A protein surface that sets hydrophobic side chains beside positively charged ones poses two problems at once: a partner has to cover the nonpolar patch while leaving the charges either paired or in water. The MPN domain of the UPF0758 protein Swol_1642 from Syntrophomonas wolfei presented such a site to a 64-residue minibinder. Nothing was measured in a laboratory; all structures and outcomes were computed predictions.

Target sequence: IIKSPEDVQEAVRELAMEEMRHYDREHFRVLYLDRKGGLITMQDISIGGLHSSIVHPREVFKTAVKKSAASMILVHNHPSGDPTPSQEDIEITRRLIEAGKIMGIEILDHVIIGEINYCSLKARGLI

Starting binder sequence: MMSPEEVDRRARDAYARAARRRPALARVSPERREALLGRGRFLLRLLQEDVTDEEVTRFLVNAL

Predicted structure:
């Protein structure tokens, strides 16, 4: 059930809450990790307050390949402050997980940032 | 969009380059080699022109 080091997971949640909880637009961010769970880089795949910018596996995995990531954590904020995942959040996450299984690049979690708390899709059993 | 033949050619070329850098790749079973080539082909189908041959090569070097 626990698939990632608690230190990495805690650091991701704290960093994301501190930085993203008050954003006025939706940011879909990927944290790219090495084989030891160390952070290689972070990248916003989509910014602008709209999901109409498609979070496409091509864009997510392009950076993973270019940076030689072993795994990833997905993060995005809800400007509403409510971290409850939408059906679209769940669907894109599952699509990315499927591609990651094929390529051997694991997606460890998707964390949705609200104003005062967050939602982990893995902890909720949604992935 | 690359044809299946072009994807296969690029994947095979990248594997050959990867095996020169990591000799263990030249010694894997035929079944393991085909599985790794499959990952390379999937990568190429997904990323198309956004990934260079060097990047595919490095991906295969690191796939073990």
């Amino acid at each position: 059930i626990i698939k990632s080091p608690e230190d990495v997971q805690e650091a991701v949640r704290e960093l994301a809450m501190e930085e993203m909880r008050h954003y006025d637009r939706e940011h879909f961010r990927v944290l790219y990790l090495d084989r030891k769970g160390g952070l290689i880089t972070m990248q916003d795949i989509s910014i602008g307050g709209l999901h109409s910018s498609i979070v496409h596996p091509r864009e997510v995995f392009k950076t993973a390949v270019k940076k030689s990531a072993a795994s990833m954590i997905l993060v995005h904020n809800h400007p509403s402050g409510d971290p409850t995942p939408s059906q679209e959040d769940i669907e894109i996450t599952r699509r990315l997980i499927e591609a990651g299984k094929i390529m051997g690049i694991e997606i460890l979690d998707h964390v949705i940032i609200g104003e005062i708390n967050y939602c982990s899709l893995k902890a909720r059993g949604l992935i | 969009m690359m044809s299946p033949e072009e994807v296969d050619r690029r994947a095979r070329d990248a594997y050959a380059r990867a095996a020169r850098r990591r000799p263990a790749l030249a010694r894997v079973s035929p079944e393991r080699r085909e599985a790794l080539l499959g990952r390379g082909r999937f990568l190429l189908r997904l990323l198309q022109e956004d990934v260079t041959d060097e990047e595919v090569t490095r991906f295969l070097v690191n796939a073990l």

In the starting model, the binder's third helix laid Arg39, Phe42, Leu43, Leu46 and Leu47 across a target patch that included Phe61, Val65, Ala99, Ile102 and Met103. In the following loop and fourth helix, binder Glu49, Asp50 and Glu55 formed salt bridges with the target's basic cluster of Arg58, Lys62 and Lys66. Both chains had an arginine at position 58. Each step altered the baseline, meaning the best binder so far, and was judged against it.

Step 1 combined Phe42→Leu with Leu64→Lys, and the predicted affinity showed a steep decline from the baseline. In the third helix, Phe42 had covered target Ala99, Ile102 and Met103, whereas the smaller leucine no longer reached Ala99. The new terminal lysine met target Arg35, and binder Arg58 lost its hydrogen bond to the backbone of target Val65. Thinner hydrophobic coverage was a plausible cause, although the two substitutions were not separated.

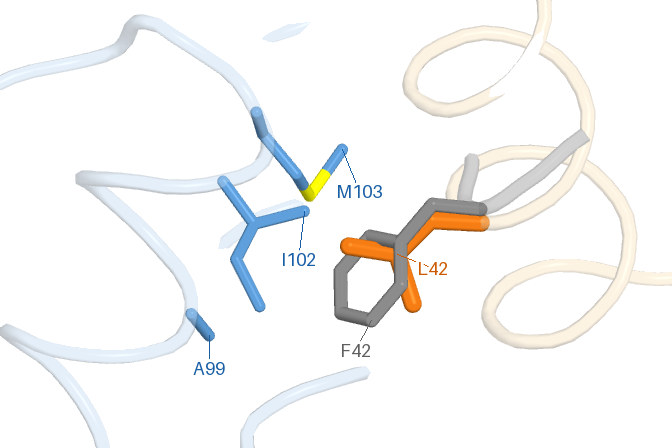
Phe42→Leu, with the old side chain in gray, the new one in orange, and target Ala99, Ile102 and Met103 in blue. These views use one predicted model apiece and draw its polar contacts as dashes; the description keeps to bonds found in a majority of the models.

For the binder carrying Arg58→Met and Asn62→Glu in step 2, the modelled association was disfavored relative to the baseline. From the fourth helix, binder Arg58 had hydrogen-bonded to target Ser68 and the backbone of Val65 and Lys66. Methionine, whose side chain has no such donors, found no lasting partner. Position 62 kept its backbone hydrogen bond with target Arg35, so suspicion fell mainly on the missing arginine.

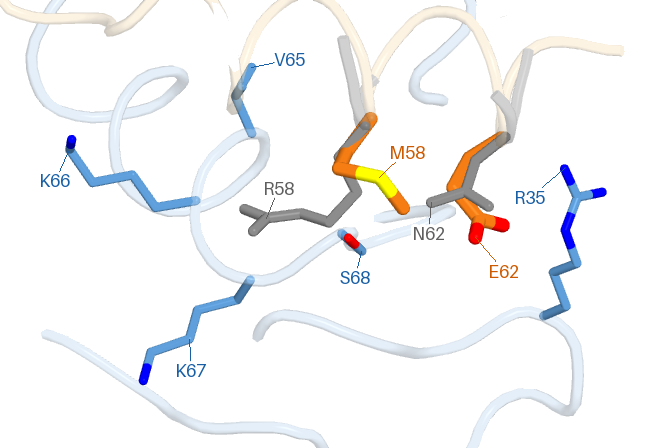
Arg58→Met and Asn62→Glu, with target Arg35, Val65, Lys66 and Ser68.

In the Phe59→Trp variant of step 3, recognition of the target was predicted to be far poorer than in the baseline. Phe59, in the fourth helix, had rested against target Met103. With tryptophan, the binder could not be placed reliably. The larger ring may have fitted badly in this design, but there were no dependable contacts to confirm that.

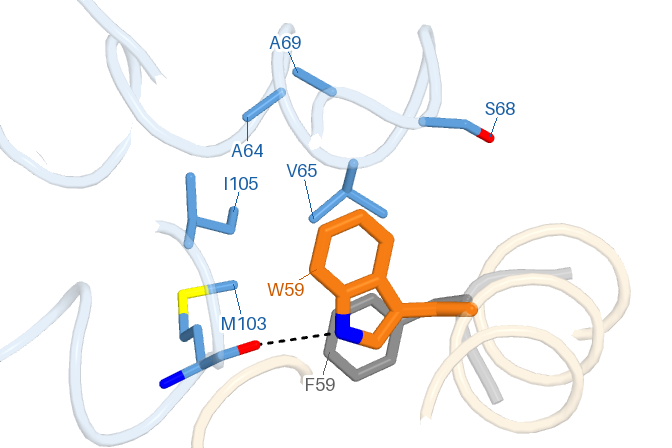
Phe59→Trp, with target residues including Val65, Ser68, Met103 and Ile105.

Step 4 made Val51→Gly, and affinity was estimated to be much lower than the baseline's. This loop valine had only grazed target Val65, yet the variant had no well-defined position on the target. So small a contact hardly explained the result. Glycine allows much more backbone motion, and perhaps it loosened the loop bearing binder Glu49 and Asp50.

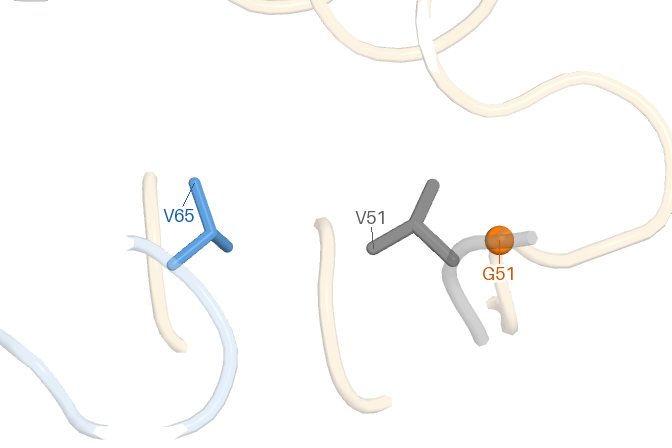
Val51→Gly beside target Val65.

After Phe59→Val in step 5, the binder was expected to lose affinity relative to the baseline. Valine touched target Val65 instead of Met103. Binder Leu43 also lost its contact with target Val65, and binder Arg58 its hydrogen bond to the backbone of target Lys66. A short, branched side chain apparently could not span the space the ring had filled.

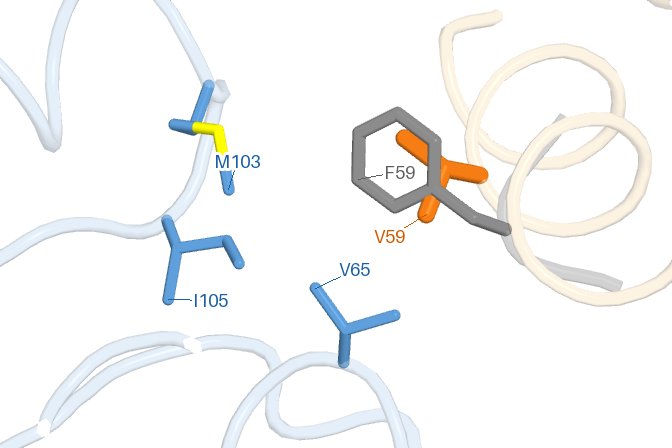
Phe59→Val, with target Val65, Met103 and Ile105.

Step 6 paired Arg27→Ser with Phe59→Glu, and computed affinity fell far below the baseline. Arg27, in the second helix, had made no persistent contact, while Phe59 had leaned on target Met103. No trustworthy arrangement of the complex emerged. The cost of putting a carboxylate in nonpolar surroundings was the likelier explanation, though a contribution from the serine could not be excluded.

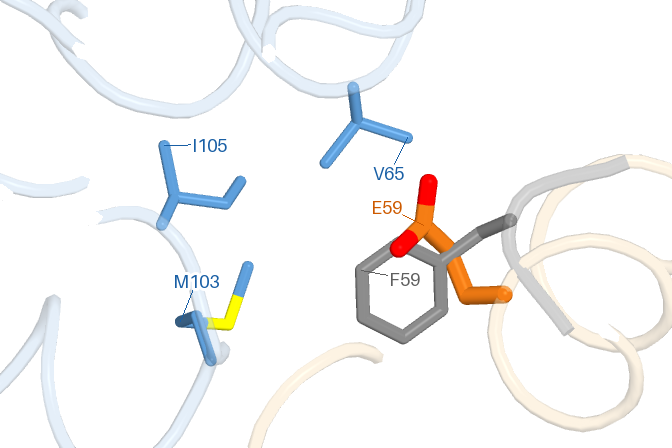
Phe59→Glu, with target Val65, Met103 and Ile105.

For the binder carrying Glu55→Phe in step 7, association was predicted to be strongly disfavored relative to the baseline. Glu55, in the fourth helix, had lain against target Lys66 and formed a salt bridge with it. The variant's placement was uncertain, but phenylalanine cannot supply a countercharge, and losing the ion pair probably contributed.

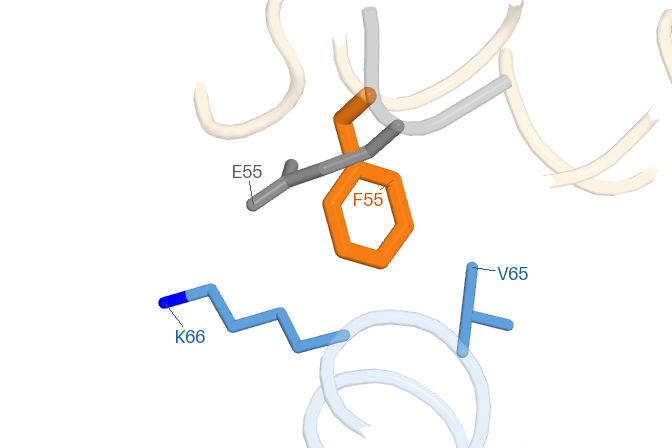
Glu55→Phe, with target Val65 and Lys66.

In the Glu55→Asp variant of step 8, modelled recognition improved over the baseline. Aspartate preserved both the packing and the salt bridge with target Lys66, and binder Leu47 gained a contact with target Phe61. Being one methylene shorter, aspartate may have paid less in lost flexibility for the same ion pair, or let the neighboring helix settle closer. Asp55 was carried forward.

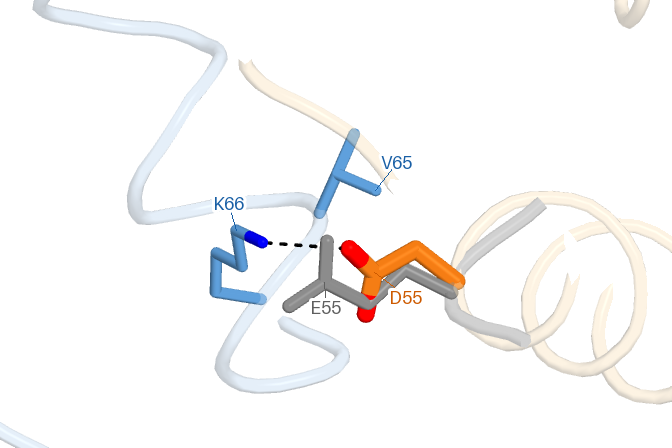
Glu55→Asp, with target Val65 and Lys66.

Step 9 introduced Phe42→Arg and Glu49→His, for an estimated affinity much lower than the baseline's. Arginine kept the contact with target Ile102 but gave up Ala99 and Met103. In the loop, histidine lost the salt bridge that Glu49 had made with target Arg58. Binder Leu46 now reached target Met103, and binder Asp50 no longer sat near the like charge of target Glu59, evidently without making up the difference. Either substitution could have been responsible.

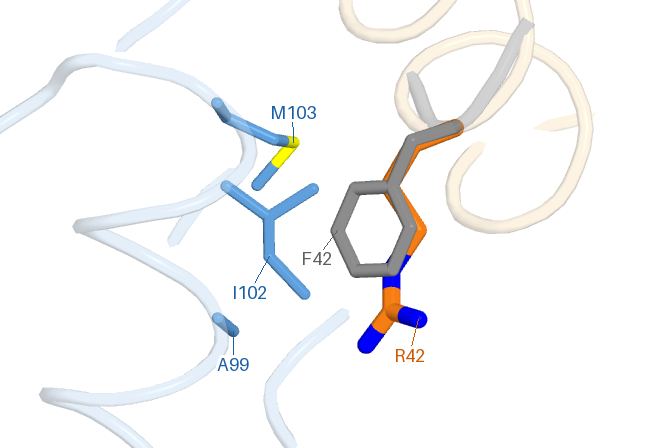
Phe42→Arg, with target Ala99, Ile102 and Met103.

After Leu43→Phe and Asp50→Gly in step 10, the prediction was a large loss of affinity relative to the baseline. Leu43 had nestled against target Val65 and Met103. Asp50 had paired with target Arg58, touched Lys62 and shared a backbone hydrogen bond with Lys66. The variant gave no convincing binding geometry, leaving crowding by the ring, loss of charge and a slacker loop all possible.

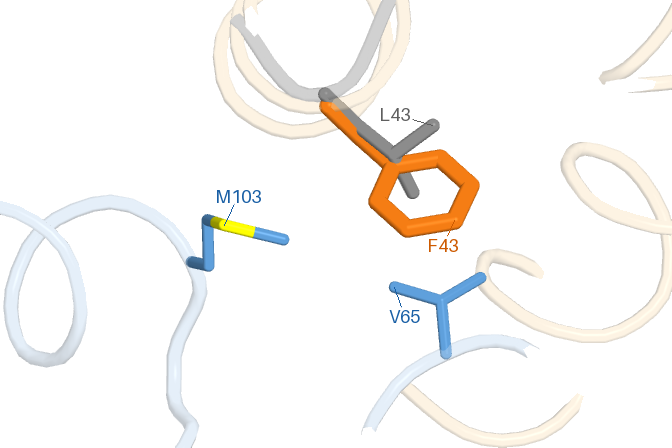
Leu43→Phe, with the variant laid onto the earlier design's pose beside target Val65 and Met103.

Step 11 combined Leu60→Phe with Val61→Ala, and the predicted affinity showed an improvement over the baseline. Neither fourth-helix position touched the target consistently, before or after. Elsewhere, binder Val51 settled against target Val65, while binder Arg58 lost its hydrogen bond to that residue's backbone. The benefit was presumably indirect, perhaps through the binder's internal packing, and could not be assigned to either substitution. Both entered the baseline.

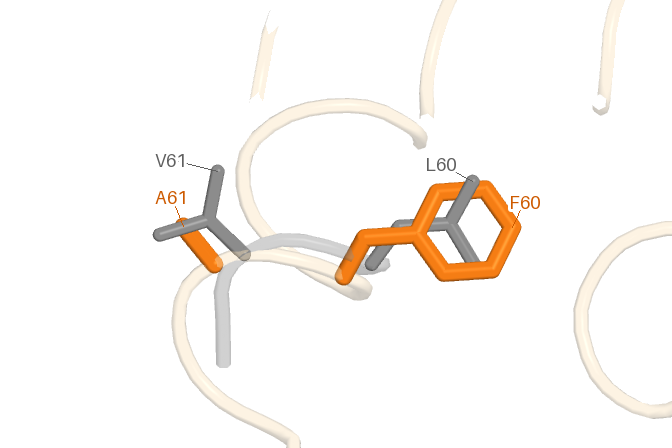
Leu60→Phe and Val61→Ala, with no target residue close enough to be drawn.

For the binder carrying Leu46→Trp and Thr52→Tyr in step 12, computed association was heavily disfavored relative to the baseline. Tryptophan retained leucine's contacts with target Pro57, Arg58 and Phe61, adding Met103 and a backbone hydrogen bond with Arg58. Binder Leu47 gained a similar bond but lost target Phe61, and binder Phe42 lost target Ala99. Loop position 52 merely brushed target Lys66 in both designs. The bulky indole may have won its contacts by displacing its neighbors, although the tyrosine's role remained unresolved.

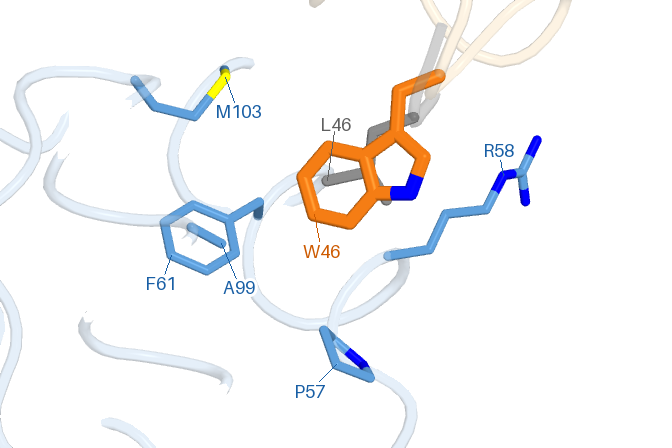
Leu46→Trp, with target Pro57, Arg58, Phe61, Ala99 and Met103.

In the Arg39→Tyr variant of step 13, predicted recognition was much poorer than in the baseline. Arg39 had stretched from the third helix along target Met103 and Gly104, where a target helix ends. The tyrosine variant could not be positioned with confidence. Helix ends of this kind expose backbone carbonyls, which may have suited a flexible cation better than a rigid ring.

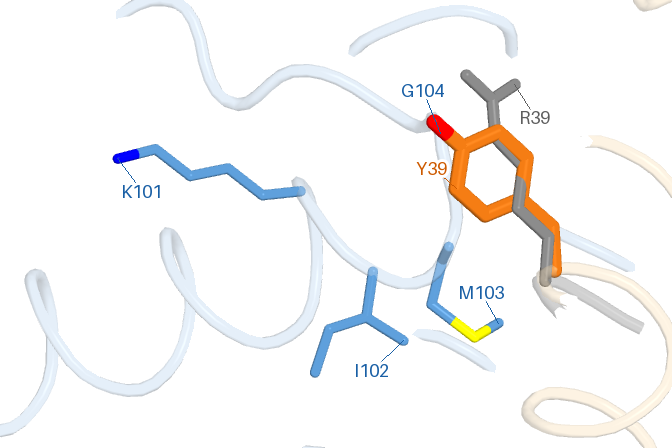
Arg39→Tyr, with target Lys101, Ile102, Met103 and Gly104.

Step 14 made Asp55→Glu, and affinity was estimated to be lower than the baseline's. Glutamate kept the salt bridge and lay against target Lys66, while binder Leu46 and Leu47 gained backbone hydrogen bonds with target Arg58. These added contacts did not explain the decline, but the result agreed with step 8 in favoring the shorter acid. Asp55 stayed.

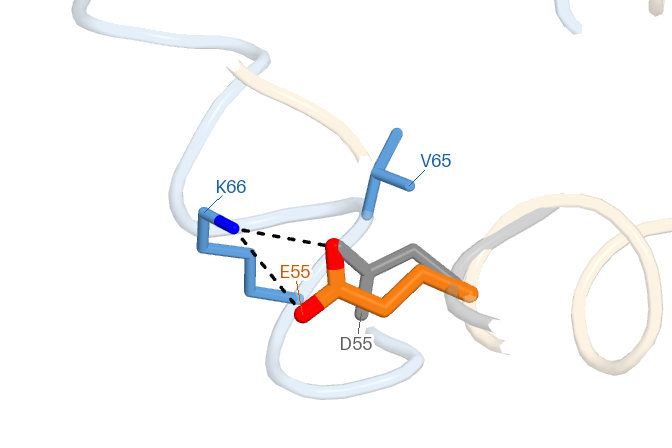
Asp55→Glu, with target Val65 and Lys66.

After Phe59→Trp in step 15, the binder was expected to gain affinity over the baseline. Phe59 had by now been lying against target Ile105. Tryptophan instead contacted target Met103 and hydrogen-bonded to its backbone, which an indole NH can do and a phenyl ring cannot. Binder Arg39 shifted from target Met103 to Ile102, bonding to its backbone, and binder Leu46 reached target Met103.

The same substitution had fared very badly in step 3. The binder had since acquired Asp55, Phe60 and Ala61, so one or more of these presumably helped accommodate the larger ring. Trp59 was carried forward.

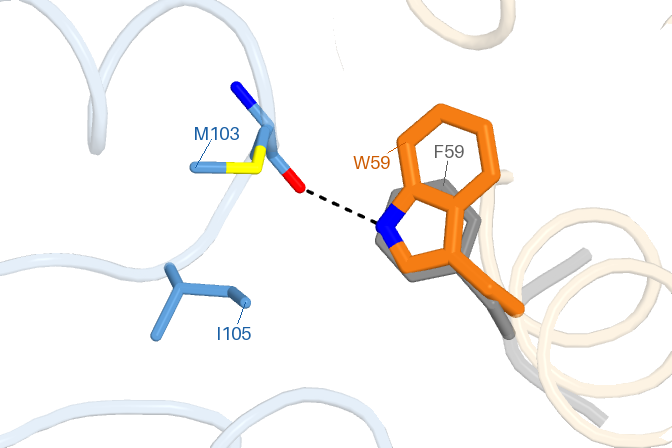
Phe59→Trp, with target Met103 and Ile105.

Step 16 introduced Asp50→Trp, and predicted affinity declined sharply from the baseline. Tryptophan lay against target Arg58 and Lys62 and kept the backbone hydrogen bond with Lys66. However, the salt bridge to target Arg58 vanished, as did binder Gln48's contact with that arginine. The ion pair, or the small size of aspartate, seemed to matter more than relief from the nearby negative charge of target Glu59.

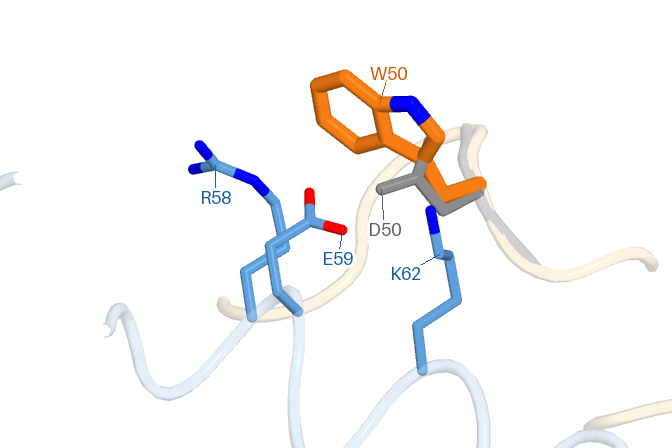
Asp50→Trp, with target Arg58, Glu59 and Lys62.

For the binder carrying Arg58→Gln in step 17, modelled association was less favorable than for the baseline. Arginine had hydrogen-bonded to target Ser68 and the backbone of Lys66, whereas glutamine scarcely reached Ser68. Together with the methionine of step 2, this suggested that the position needed both length and hydrogen-bond donors.

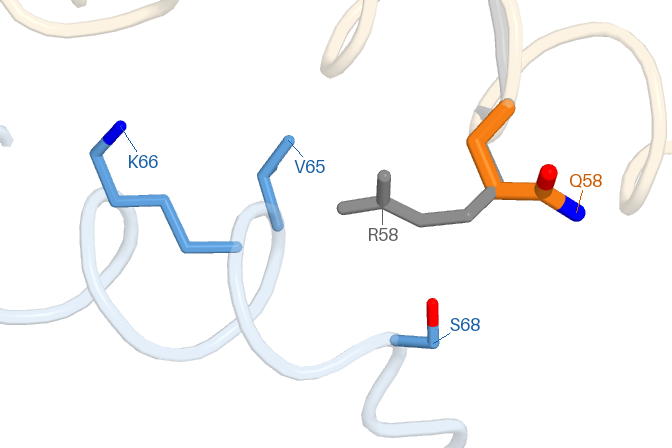
Binder Arg58→Gln, with target Val65, Lys66 and Ser68.

In the Asp55→Asn variant of step 18, recognition was computed to be far poorer than in the baseline. Asparagine touched target Lys66 but could not form the salt bridge. Because the amide is nearly the same size as the acid, the comparison pointed to negative charge as the important property here.

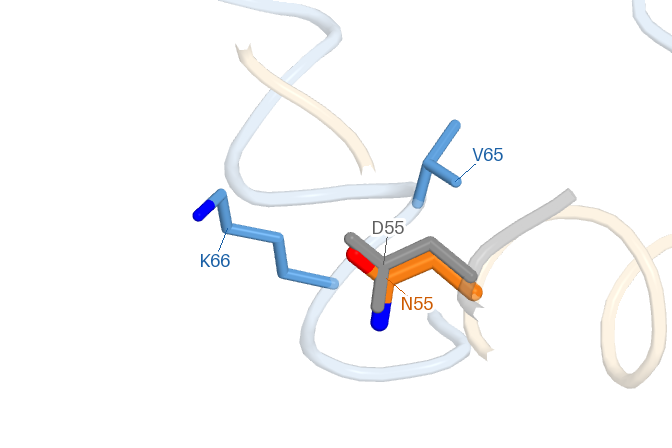
Asp55→Asn, with target Val65 and Lys66.

The best design overall was the one from step 15, carrying Glu55→Asp, Phe59→Trp, Leu60→Phe and Val61→Ala. Its interface was modelled with confidence, and its predicted binding was far better than that of the starting design.

Final binder sequence: MMSPEEVDRRARDAYARAARRRPALARVSPERREALLGRGRFLLRLLQEDVTDEDVTRWFANAL

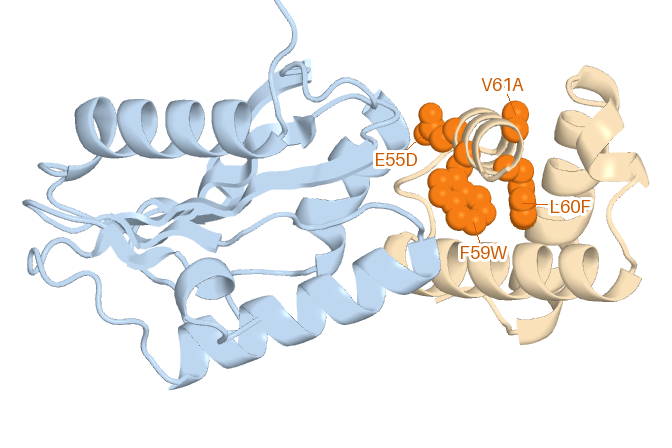
The whole final complex, with the target in pale blue, the binder in pale orange, and side chains that differ from the start as orange spheres.

For this target, the predictions favored a hydrophobic face made of binder Phe42, Leu43, Leu46 and Leu47, supported by Val51, over target Phe61, Val65, Ala99, Ile102 and Met103. Beside it they favored acids, with binder Glu49 and Asp50 facing target Arg58. The clearest preference was at binder position 55, opposite target Lys66, where aspartate surpassed glutamate and neutral replacements did very poorly. At the edges, binder Arg39 and Arg58 supplied long donors to the target's backbone. Binder position 59 did best with an aromatic ring, and with tryptophan only once Asp55, Phe60 and Ala61 were present.

The predictions argued against neutralizing the binder's acids at 50 and 55, replacing either edge arginine, or putting glycine at 51. They also discouraged replacing Phe42 or enlarging Leu43 and Leu46, although that evidence came only from paired substitutions.